A lone tryptophan, set in a loop and flanked in sequence by basic and nonpolar residues, is the most distinctive feature of the binding site on the DUF4325 domain-containing protein from Sphingobacteriaceae. The binder is a nanobody (VHH). All structures and binding effects described here are inferred by computation, and none is measured.

Target sequence: MDLMISQVIDGNTAIAPSKGESVHEKIKQALIDQETVILDFTGMELMTTAFLNSAIGQLYAEFSTELLRDKLKIKWISQSDAVLLKKVTDTAKIYFANPADFEGNINERING

Starting nanobody: EVQLVESGGGLVQAGGSLRLSCVASGITIDDDQMAWYRQPPGNERDWVATIQGSDTKYADSVKGRFTVSRDNAKNTLYLQMNSLEPEDTATYYCWDAEDYIWGQGTLVTVSS

Co-folded model of the target and the binder:
């Protein structure tokens, strides 16, 4: 399934988390249906980390890193937007893999 | 560990040819958006060519002279450089958009 971001959000600027949620839901449904998703960044002029976290970062709460690497592919992303996406996905991988460690680990309070 | 390692650079006379290789390890690069960039001495890193699946795009300065390709069985990205000119002198870098990974670069020097 090809998903063009500019078509999903009906625009070239991806700022609001609510627009990210629209993209998120389409990706999530396709992954549940066991489809490979190709997320197309063609025509995007402005993207924020808030949008990217809502659209993509939150997927790491529901899907493994391995599945997302295999089934969620990107195309035609600019180098500058790829920097933002990497920051978002790196943070999401850490947060959802170890929520207790990220939130100040309860073991430190008990054992400390 | 995920790594990209470029090779094939060297000294070549104007009009000559070189083939650069970028070997990936720790990931499978099948269908990833990947690109070649180059950094001339004392200048910023410039885009050269992009491949995504079977689709390719080239900077105007290299169209018709350079060809980007990929061998999935060897997990390797290539840049075939023909009709080399002194202005092609640069350190050439391989980039993978999916994991936002750069290689360490390989130096190409084109002498007149």
């Amino acid at each position: 399934m090809d998903l063009m971001i500019s078509q999903v959000i009906d625009g070239n600027t991806a700022i609001a988390p609510s627009k990210g949620e629209s993209v998120h839901e389409k990706i999530k449904q396709a992954l549940i249906d066991q489809e490979t998703v190709i997320l197309d960044f063609t025509g995007m002029e402005l993207m924020t980390t808030a949008f990217l976290n809502s659209a993509i970062g939150q997927l790491y709460a529901e899907f493994s890193t391995e599945l997302l690497r295999d089934k969620l592919k990107i195309k035609w992303i600019s180098q500058s937007d790829a920097v933002l996406l990497k920051k978002v996905t790196d943070t999401a991988k850490i947060y959802f893999a170890n929520p207790a460690d990220f939130e100040g680990n309860i073991n430190e309070r008990i054992n400390g | 560990e995920v790594q990209l390692v470029e090779s094939g650079g060297g000294l070549v006379q104007a009009g000559g040819s070189l083939r650069l290789s970028c070997v990936a390890s720790g990931i499978t690069i099948d269908d990833d958006q990947m690109a070649w960039y180059r950094q001339p001495p004392g200048n910023e890193r410039d885009w050269v060519a992009t491949i995504q699946g079977s689709d390719t795009k080239y900077a105007d300065s290299v169209k018709g002279r350079f060809t980007v390709s990929r061998d999935n069985a060897k997990n390797t990205l290539y840049l075939q450089m023909n009709s080399l000119e002194p202005e092609d002198t640069a350190t050439y870098y391989c980039w993978d958009a999916e994991d936002y990974i750069w290689g360490q670069g390989t130096l190409v020097t084109v002498s007149s």

Residues are numbered sequentially along each chain, not by an antibody convention. In the starting model, the binder's Gln33 (CDR1) and Thr50, Gln52, Asp55 and Lys57 (CDR2) gather around target Trp76. Binder Asp32, Glu98 and Asp99 face the target stretch from Arg69 to Ile74, while binder Trp95, Tyr100 and Trp102 meet the helix spanning Gln79 to Lys86. Each mutant is made from, and compared with, the best design so far, called the parent.

The binder with Y100N is predicted to roughly match the parent, which is retained. In CDR3, Tyr100 hydrogen-bonds to target Gln79 and lies against Ala82, Val83 and Lys86. Asparagine keeps the packing but not the hydrogen bond, and a backbone hydrogen bond between binder Thr28 and target Arg69 also disappears. The aromatic ring thus appears dispensable.

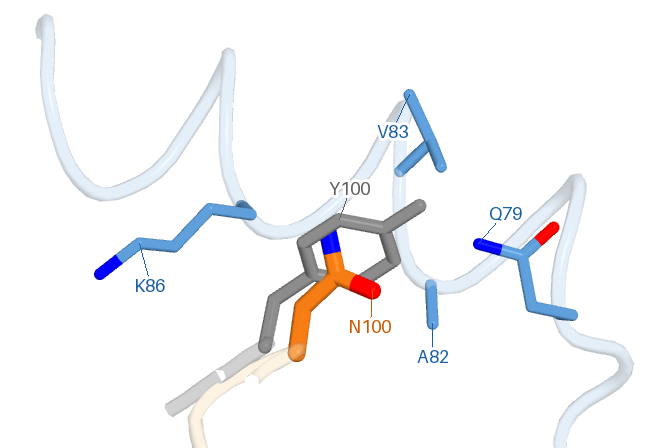
Y100N, with the old side chain in gray, the new one in orange, and target Gln79, Ala82, Val83 and Lys86 in blue. In every panel, a dashed line is a polar contact in that particular model; the discussion ignores those that don't recur across predictions.

Adding Q52W and K57M to the binder should make binding much weaker. Both original CDR2 residues rest against target Trp76, and Gln52 also meets Lys75. The mutant cannot be placed reliably on the target. A bulky indole may crowd this loop, but its effect cannot be separated from that of the methionine.

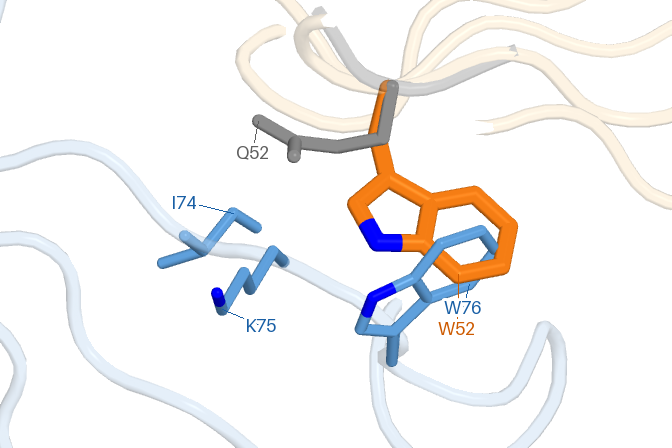
Q52W laid onto the parent's pose, beside target Ile74, Lys75 and Trp76.

Here E98S and D99N are examined. Predicted binding is greatly diminished. In the parent's CDR3, Glu98 lies along target Lys73 and Ile74 and hydrogen-bonds to the Ile74 backbone, while Asp99 forms a salt bridge with Arg69. No dependable complex emerges for the mutant, plausibly because both negative charges are removed opposite a basic surface.

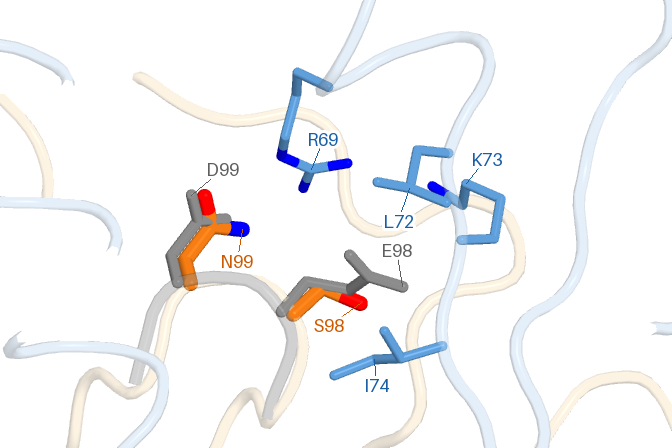
E98S and D99N laid onto the parent's pose, with target Arg69, Leu72, Lys73 and Ile74.

The binder with E98A is expected to underperform the parent. Alanine only grazes target Ile74, giving up the glutamate's packing and its hydrogen bond to the strand backbone. Target Arg69 also loses its backbone hydrogen bond with binder Thr28 and its salt bridge with binder Asp32. Position 98 seems to need both reach and a polar tip, and may help hold the neighboring contacts in place.

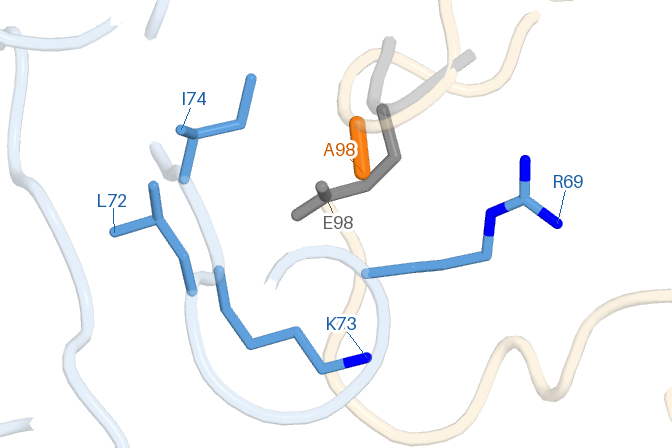
E98A near target Arg69, Leu72, Lys73 and Ile74.

Introducing W95S should weaken binding sharply. Trp95, in CDR3, presses against Gln79 and Ala82 of the target helix, and with serine in its place the binding mode becomes uncertain. The likely cause is the loss of a broad packing surface that a small polar side chain cannot supply.

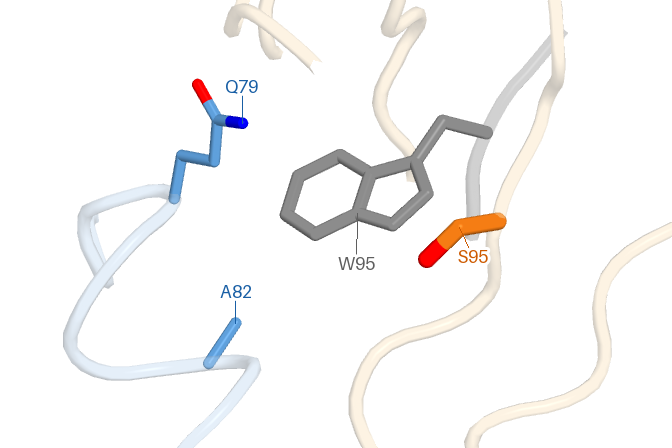
W95S opposite target Gln79 and Ala82.

The next mutant combines K57Y and D99I, and modelled binding is diminished. Binder Lys57 normally contacts target Trp76, and Asp99 pairs with target Arg69. Isoleucine cannot form that salt bridge, but the mutant has no trustworthy pose, and either replacement could be responsible.

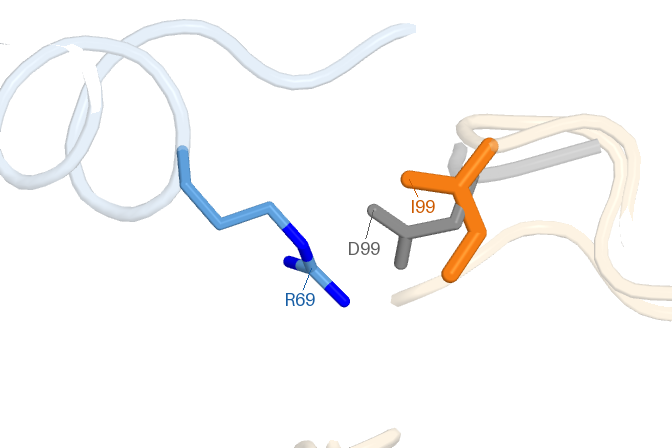
D99I laid onto the parent's pose, next to target Arg69.

The binder with K57R and E98S is predicted to fall far short of the parent. Arginine preserves the positive charge beside target Trp76, whereas serine is probably too short to reproduce the contacts of Glu98 with target Lys73 and Ile74. The complex is too uncertain to confirm this. The result agrees with the cost of E98A, although a contribution from Arg57 is not excluded.

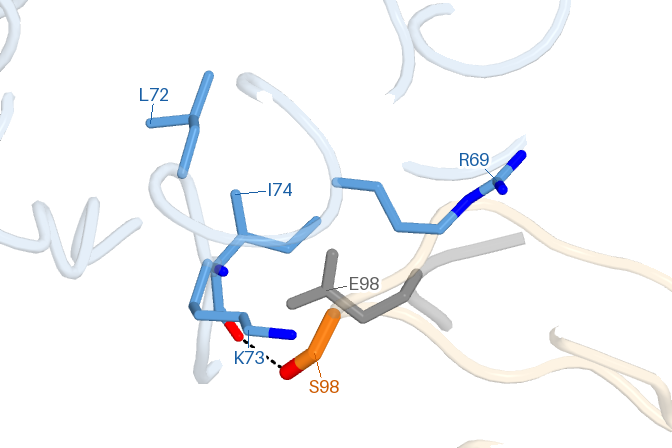
E98S with target Arg69, Leu72, Lys73 and Ile74.

Adding A97F should make binding much weaker. Ala97, in CDR3, makes only glancing contact with target Ile74 and Ile77, which might suggest room for a larger nonpolar group. With phenylalanine, however, the binder finds no well-defined position on the target. The space is probably too tight for a ring, or the ring may distort CDR3.

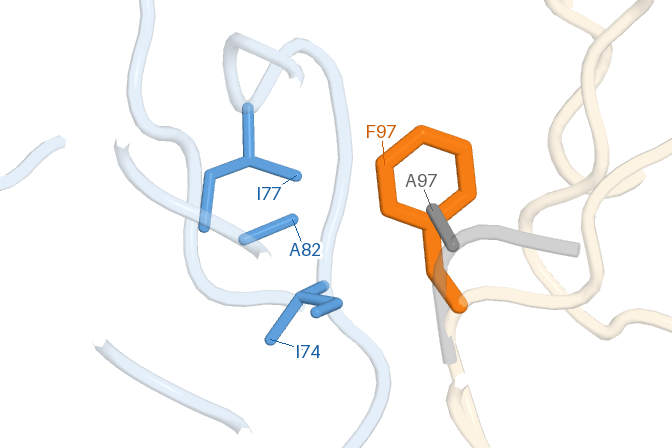
A97F among target Ile74, Ile77 and Ala82.

Here Q52A is examined. Predicted binding is greatly enhanced, and this mutant becomes the parent. Alanine still sits against target Lys75 and Trp76, as glutamine does. Elsewhere, binder Asp30 gains a backbone hydrogen bond with target Lys73, and binder Asp55 gains a salt bridge with Lys75. Trimming the side chain may let CDR1 and CDR2 settle more closely, so that the benefit arises mainly through other residues.

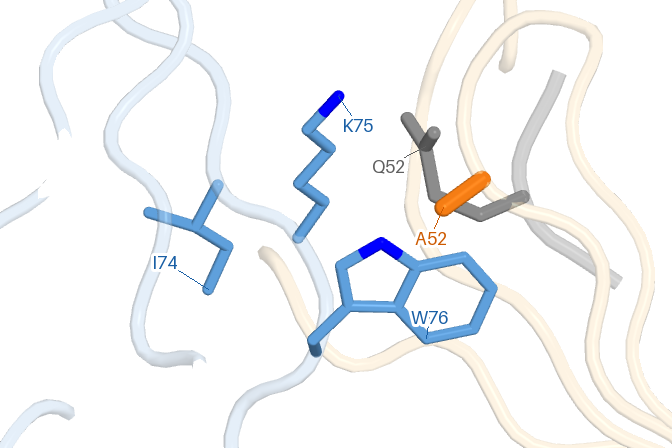
Q52A beside target Ile74, Lys75 and Trp76.

The binder with D99N is expected to underperform this new parent. Asp99 forms a salt bridge with target Arg69, whereas asparagine merely brushes Lys86. Because the two side chains are nearly the same size, the loss most likely reflects the missing charge, with no substantial contact to replace it.

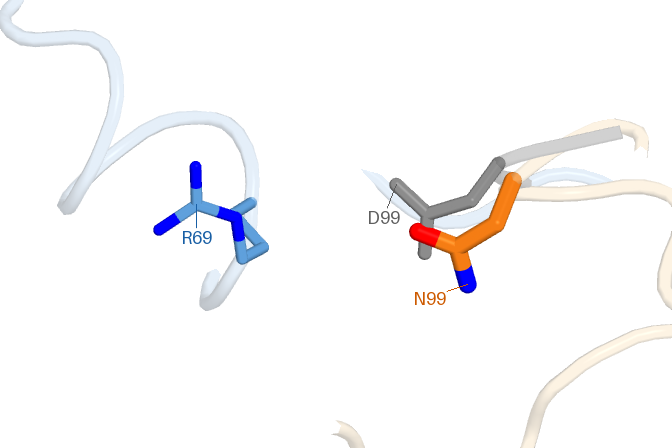
D99N next to target Arg69.

Introducing D32Q and A52I together should weaken binding greatly. In CDR1, Asp32 pairs with target Arg69 and Lys73, but glutamine holds no lasting contact. Ile52 still meets target Lys75 and Trp76, yet the Asp30 and Asp55 interactions gained with alanine vanish, as does the packing of binder Gln33 against Lys75. Lost charge and restored bulk are both plausible causes, and this mutant does not distinguish them.

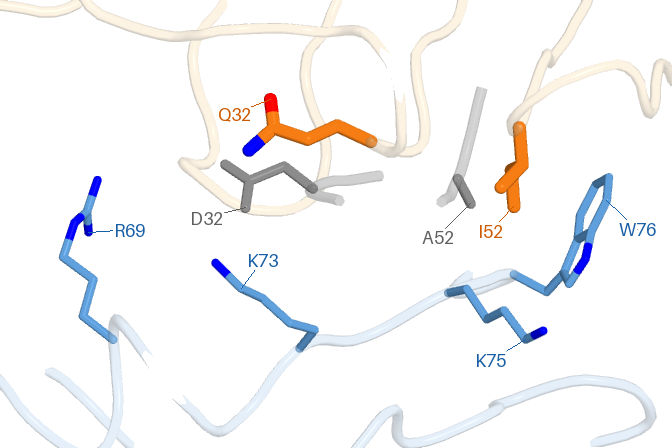
A52I and D32Q with target Arg69, Lys73, Lys75 and Trp76.

The pair D99F and Y100F is examined next, and computed binding is greatly diminished. Phe99 lies against target Arg69 in place of the salt bridge. Phe100 keeps the tyrosine's contacts with target Ala82 and Lys86 and adds Val83. Meanwhile, binder Asp30 loses its backbone hydrogen bond with Lys73, and binder Asp32 its salt bridge with Arg69. The added nonpolar contact apparently fails to repay these polar losses, though neither replacement can be blamed alone.

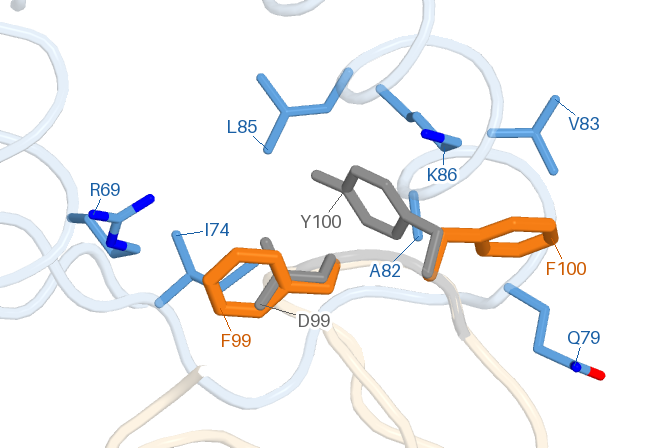
Y100F and D99F with target residues including Arg69, Gln79, Ala82, Val83 and Lys86.

The binder with Y100E is predicted to outbind the parent, and the replacement is carried forward with Q52A. In the Ala52 background, Tyr100 rests on target Ala82 and Lys86. Glutamate retains those contacts, reaches Val83 and hydrogen-bonds to Gln79. Its methylene groups can lie along the helix while its carboxylate accepts a hydrogen bond. The charge may also suit the nearby Lys86, although no salt bridge is modelled between them.

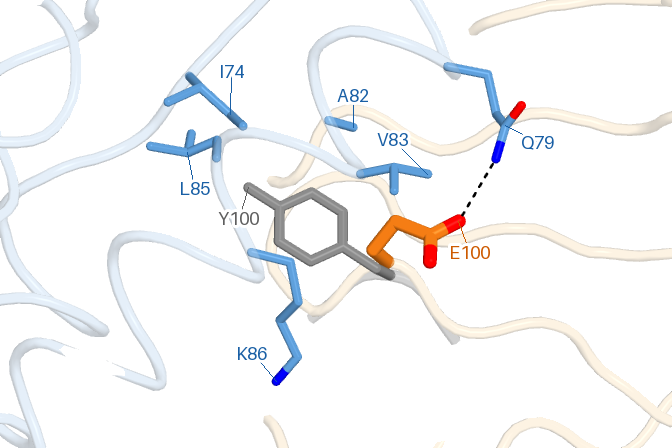
Y100E with target residues including Gln79, Ala82, Val83 and Lys86.

Adding Q33Y should make binding much weaker. Gln33, in CDR1, fits against target Lys75 and Trp76 and hydrogen-bonds to the backbone of Trp76 and Ile77. The tyrosine mutant yields no reliable arrangement of the two proteins. Bonds to a backbone demand precise geometry, which a large, rigid phenol is unlikely to reproduce in place of the amide.

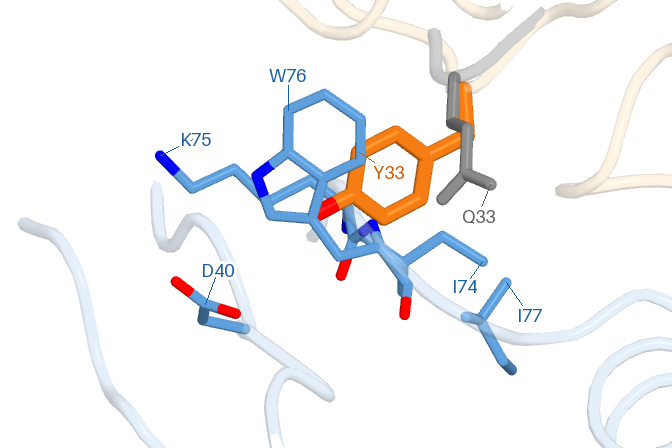
Q33Y laid onto the parent's pose, with target Asp40, Ile74, Lys75, Trp76 and Ile77.

Here E100G is examined. Predicted binding drops steeply. The hydrogen bond to target Gln79 and the packing along Ala82, Val83 and Lys86 give way to a faint contact with Lys86. Position 100 appears to need a side chain to cover the helix, and glycine may also make CDR3 more flexible.

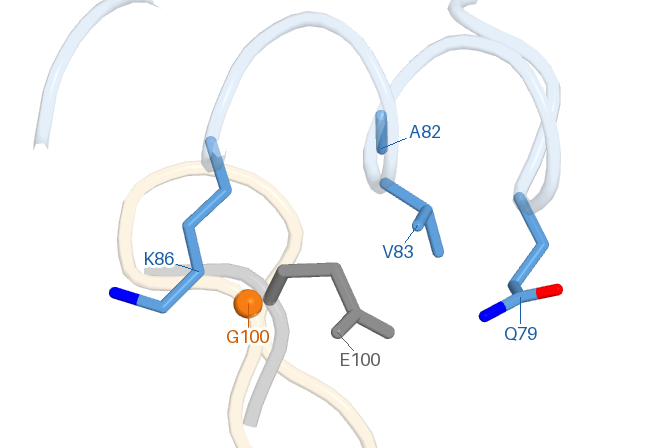
E100G opposite target Gln79, Ala82, Val83 and Lys86.

The binder with D31N and D99Y is expected to be about level with the parent, and neither replacement is kept. Asp31, in CDR1, only skims target Lys73, and asparagine has no persistent contact. Tyr99 exchanges the salt bridge with target Arg69 for packing and a hydrogen bond to the same residue. This suggests that a neutral residue can serve at position 99 if it engages the arginine well, although D99Y is not tested alone.

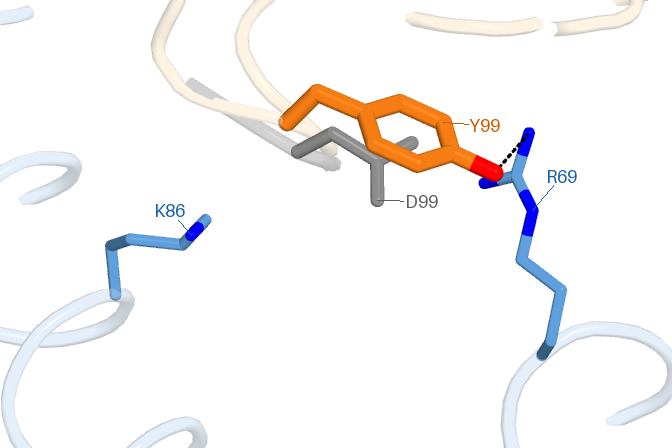
D99Y with target Arg69 and Lys86.

Introducing E100F should make binding weaker. Phenylalanine covers target Ala82, Val83 and Lys86, as glutamate does, but it lacks the charge and the hydrogen bond to Gln79. Packing alone therefore seems to supply only part of what glutamate contributes on this helix.

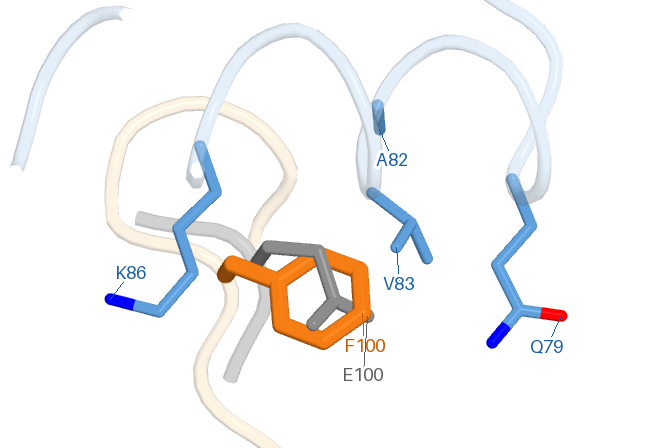
E100F against target Gln79, Ala82, Val83 and Lys86.

Here T28D and D99E are examined together. Predicted binding is enhanced, and both replacements are kept. In CDR1, Thr28 of the parent scarcely reaches target Arg69, whereas Asp28 forms a backbone hydrogen bond with it. Glu99, one methylene longer than aspartate, keeps the salt bridge to Arg69 and also pairs with target Lys86. Binder Glu98 gains salt bridges with Arg69 and Lys73. Greater reach and added negative charge plausibly suit this basic patch, but the share of each replacement is unresolved.

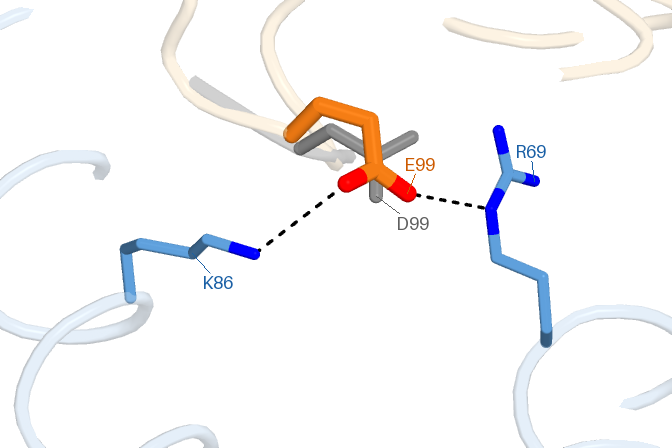
D99E with target Arg69 and Lys86.

The best design overall carries T28D, Q52A, D99E and Y100E. It is predicted to bind far better than the starting nanobody, and its interface is modelled with confidence.

Final nanobody: EVQLVESGGGLVQAGGSLRLSCVASGIDIDDDQMAWYRQPPGNERDWVATIAGSDTKYADSVKGRFTVSRDNAKNTLYLQMNSLEPEDTATYYCWDAEEEIWGQGTLVTVSS

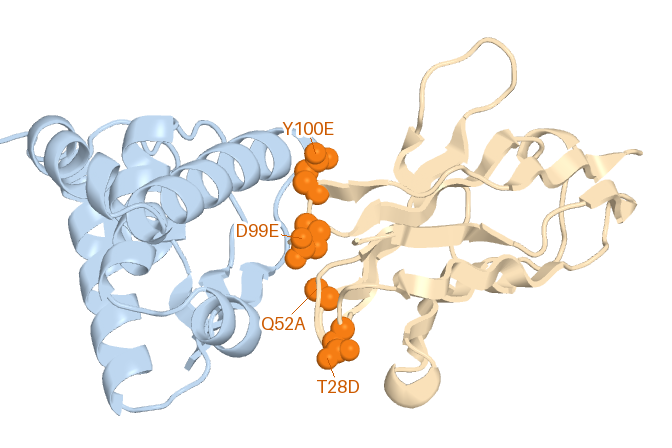
The whole final complex, with the target in pale blue, the binder in pale orange and the side chains that differ from the start as orange spheres.

The predictions favor a binder that presents acidic side chains to target Arg69, Lys73 and Lys86. Binder Asp32, Glu98 and Glu99 supply the salt bridges, supported by backbone hydrogen bonds involving Asp28 and Asp30. Glu98 also bonds to the backbone of target Ile74, and every mutant that shortens it fares worse. At position 99 an acid is the best-supported choice, with tyrosine a possible alternative.

Around target Trp76, the models favor glutamine at binder position 33 for its hydrogen bonds to the loop backbone, and a small alanine at 52, with Thr50, Asp55 and Lys57 completing the packing. Along the target helix, they favor the broad ring of binder Trp95 and a glutamate at 100 that both packs and hydrogen-bonds to Gln79. The predictions argue against aromatic rings at binder positions 33 and 97, very small residues at 95, 98 and 100, and asparagine at 99. Bulk at 52 and loss of the acid at 32 also look unfavorable, although that evidence comes largely from paired replacements.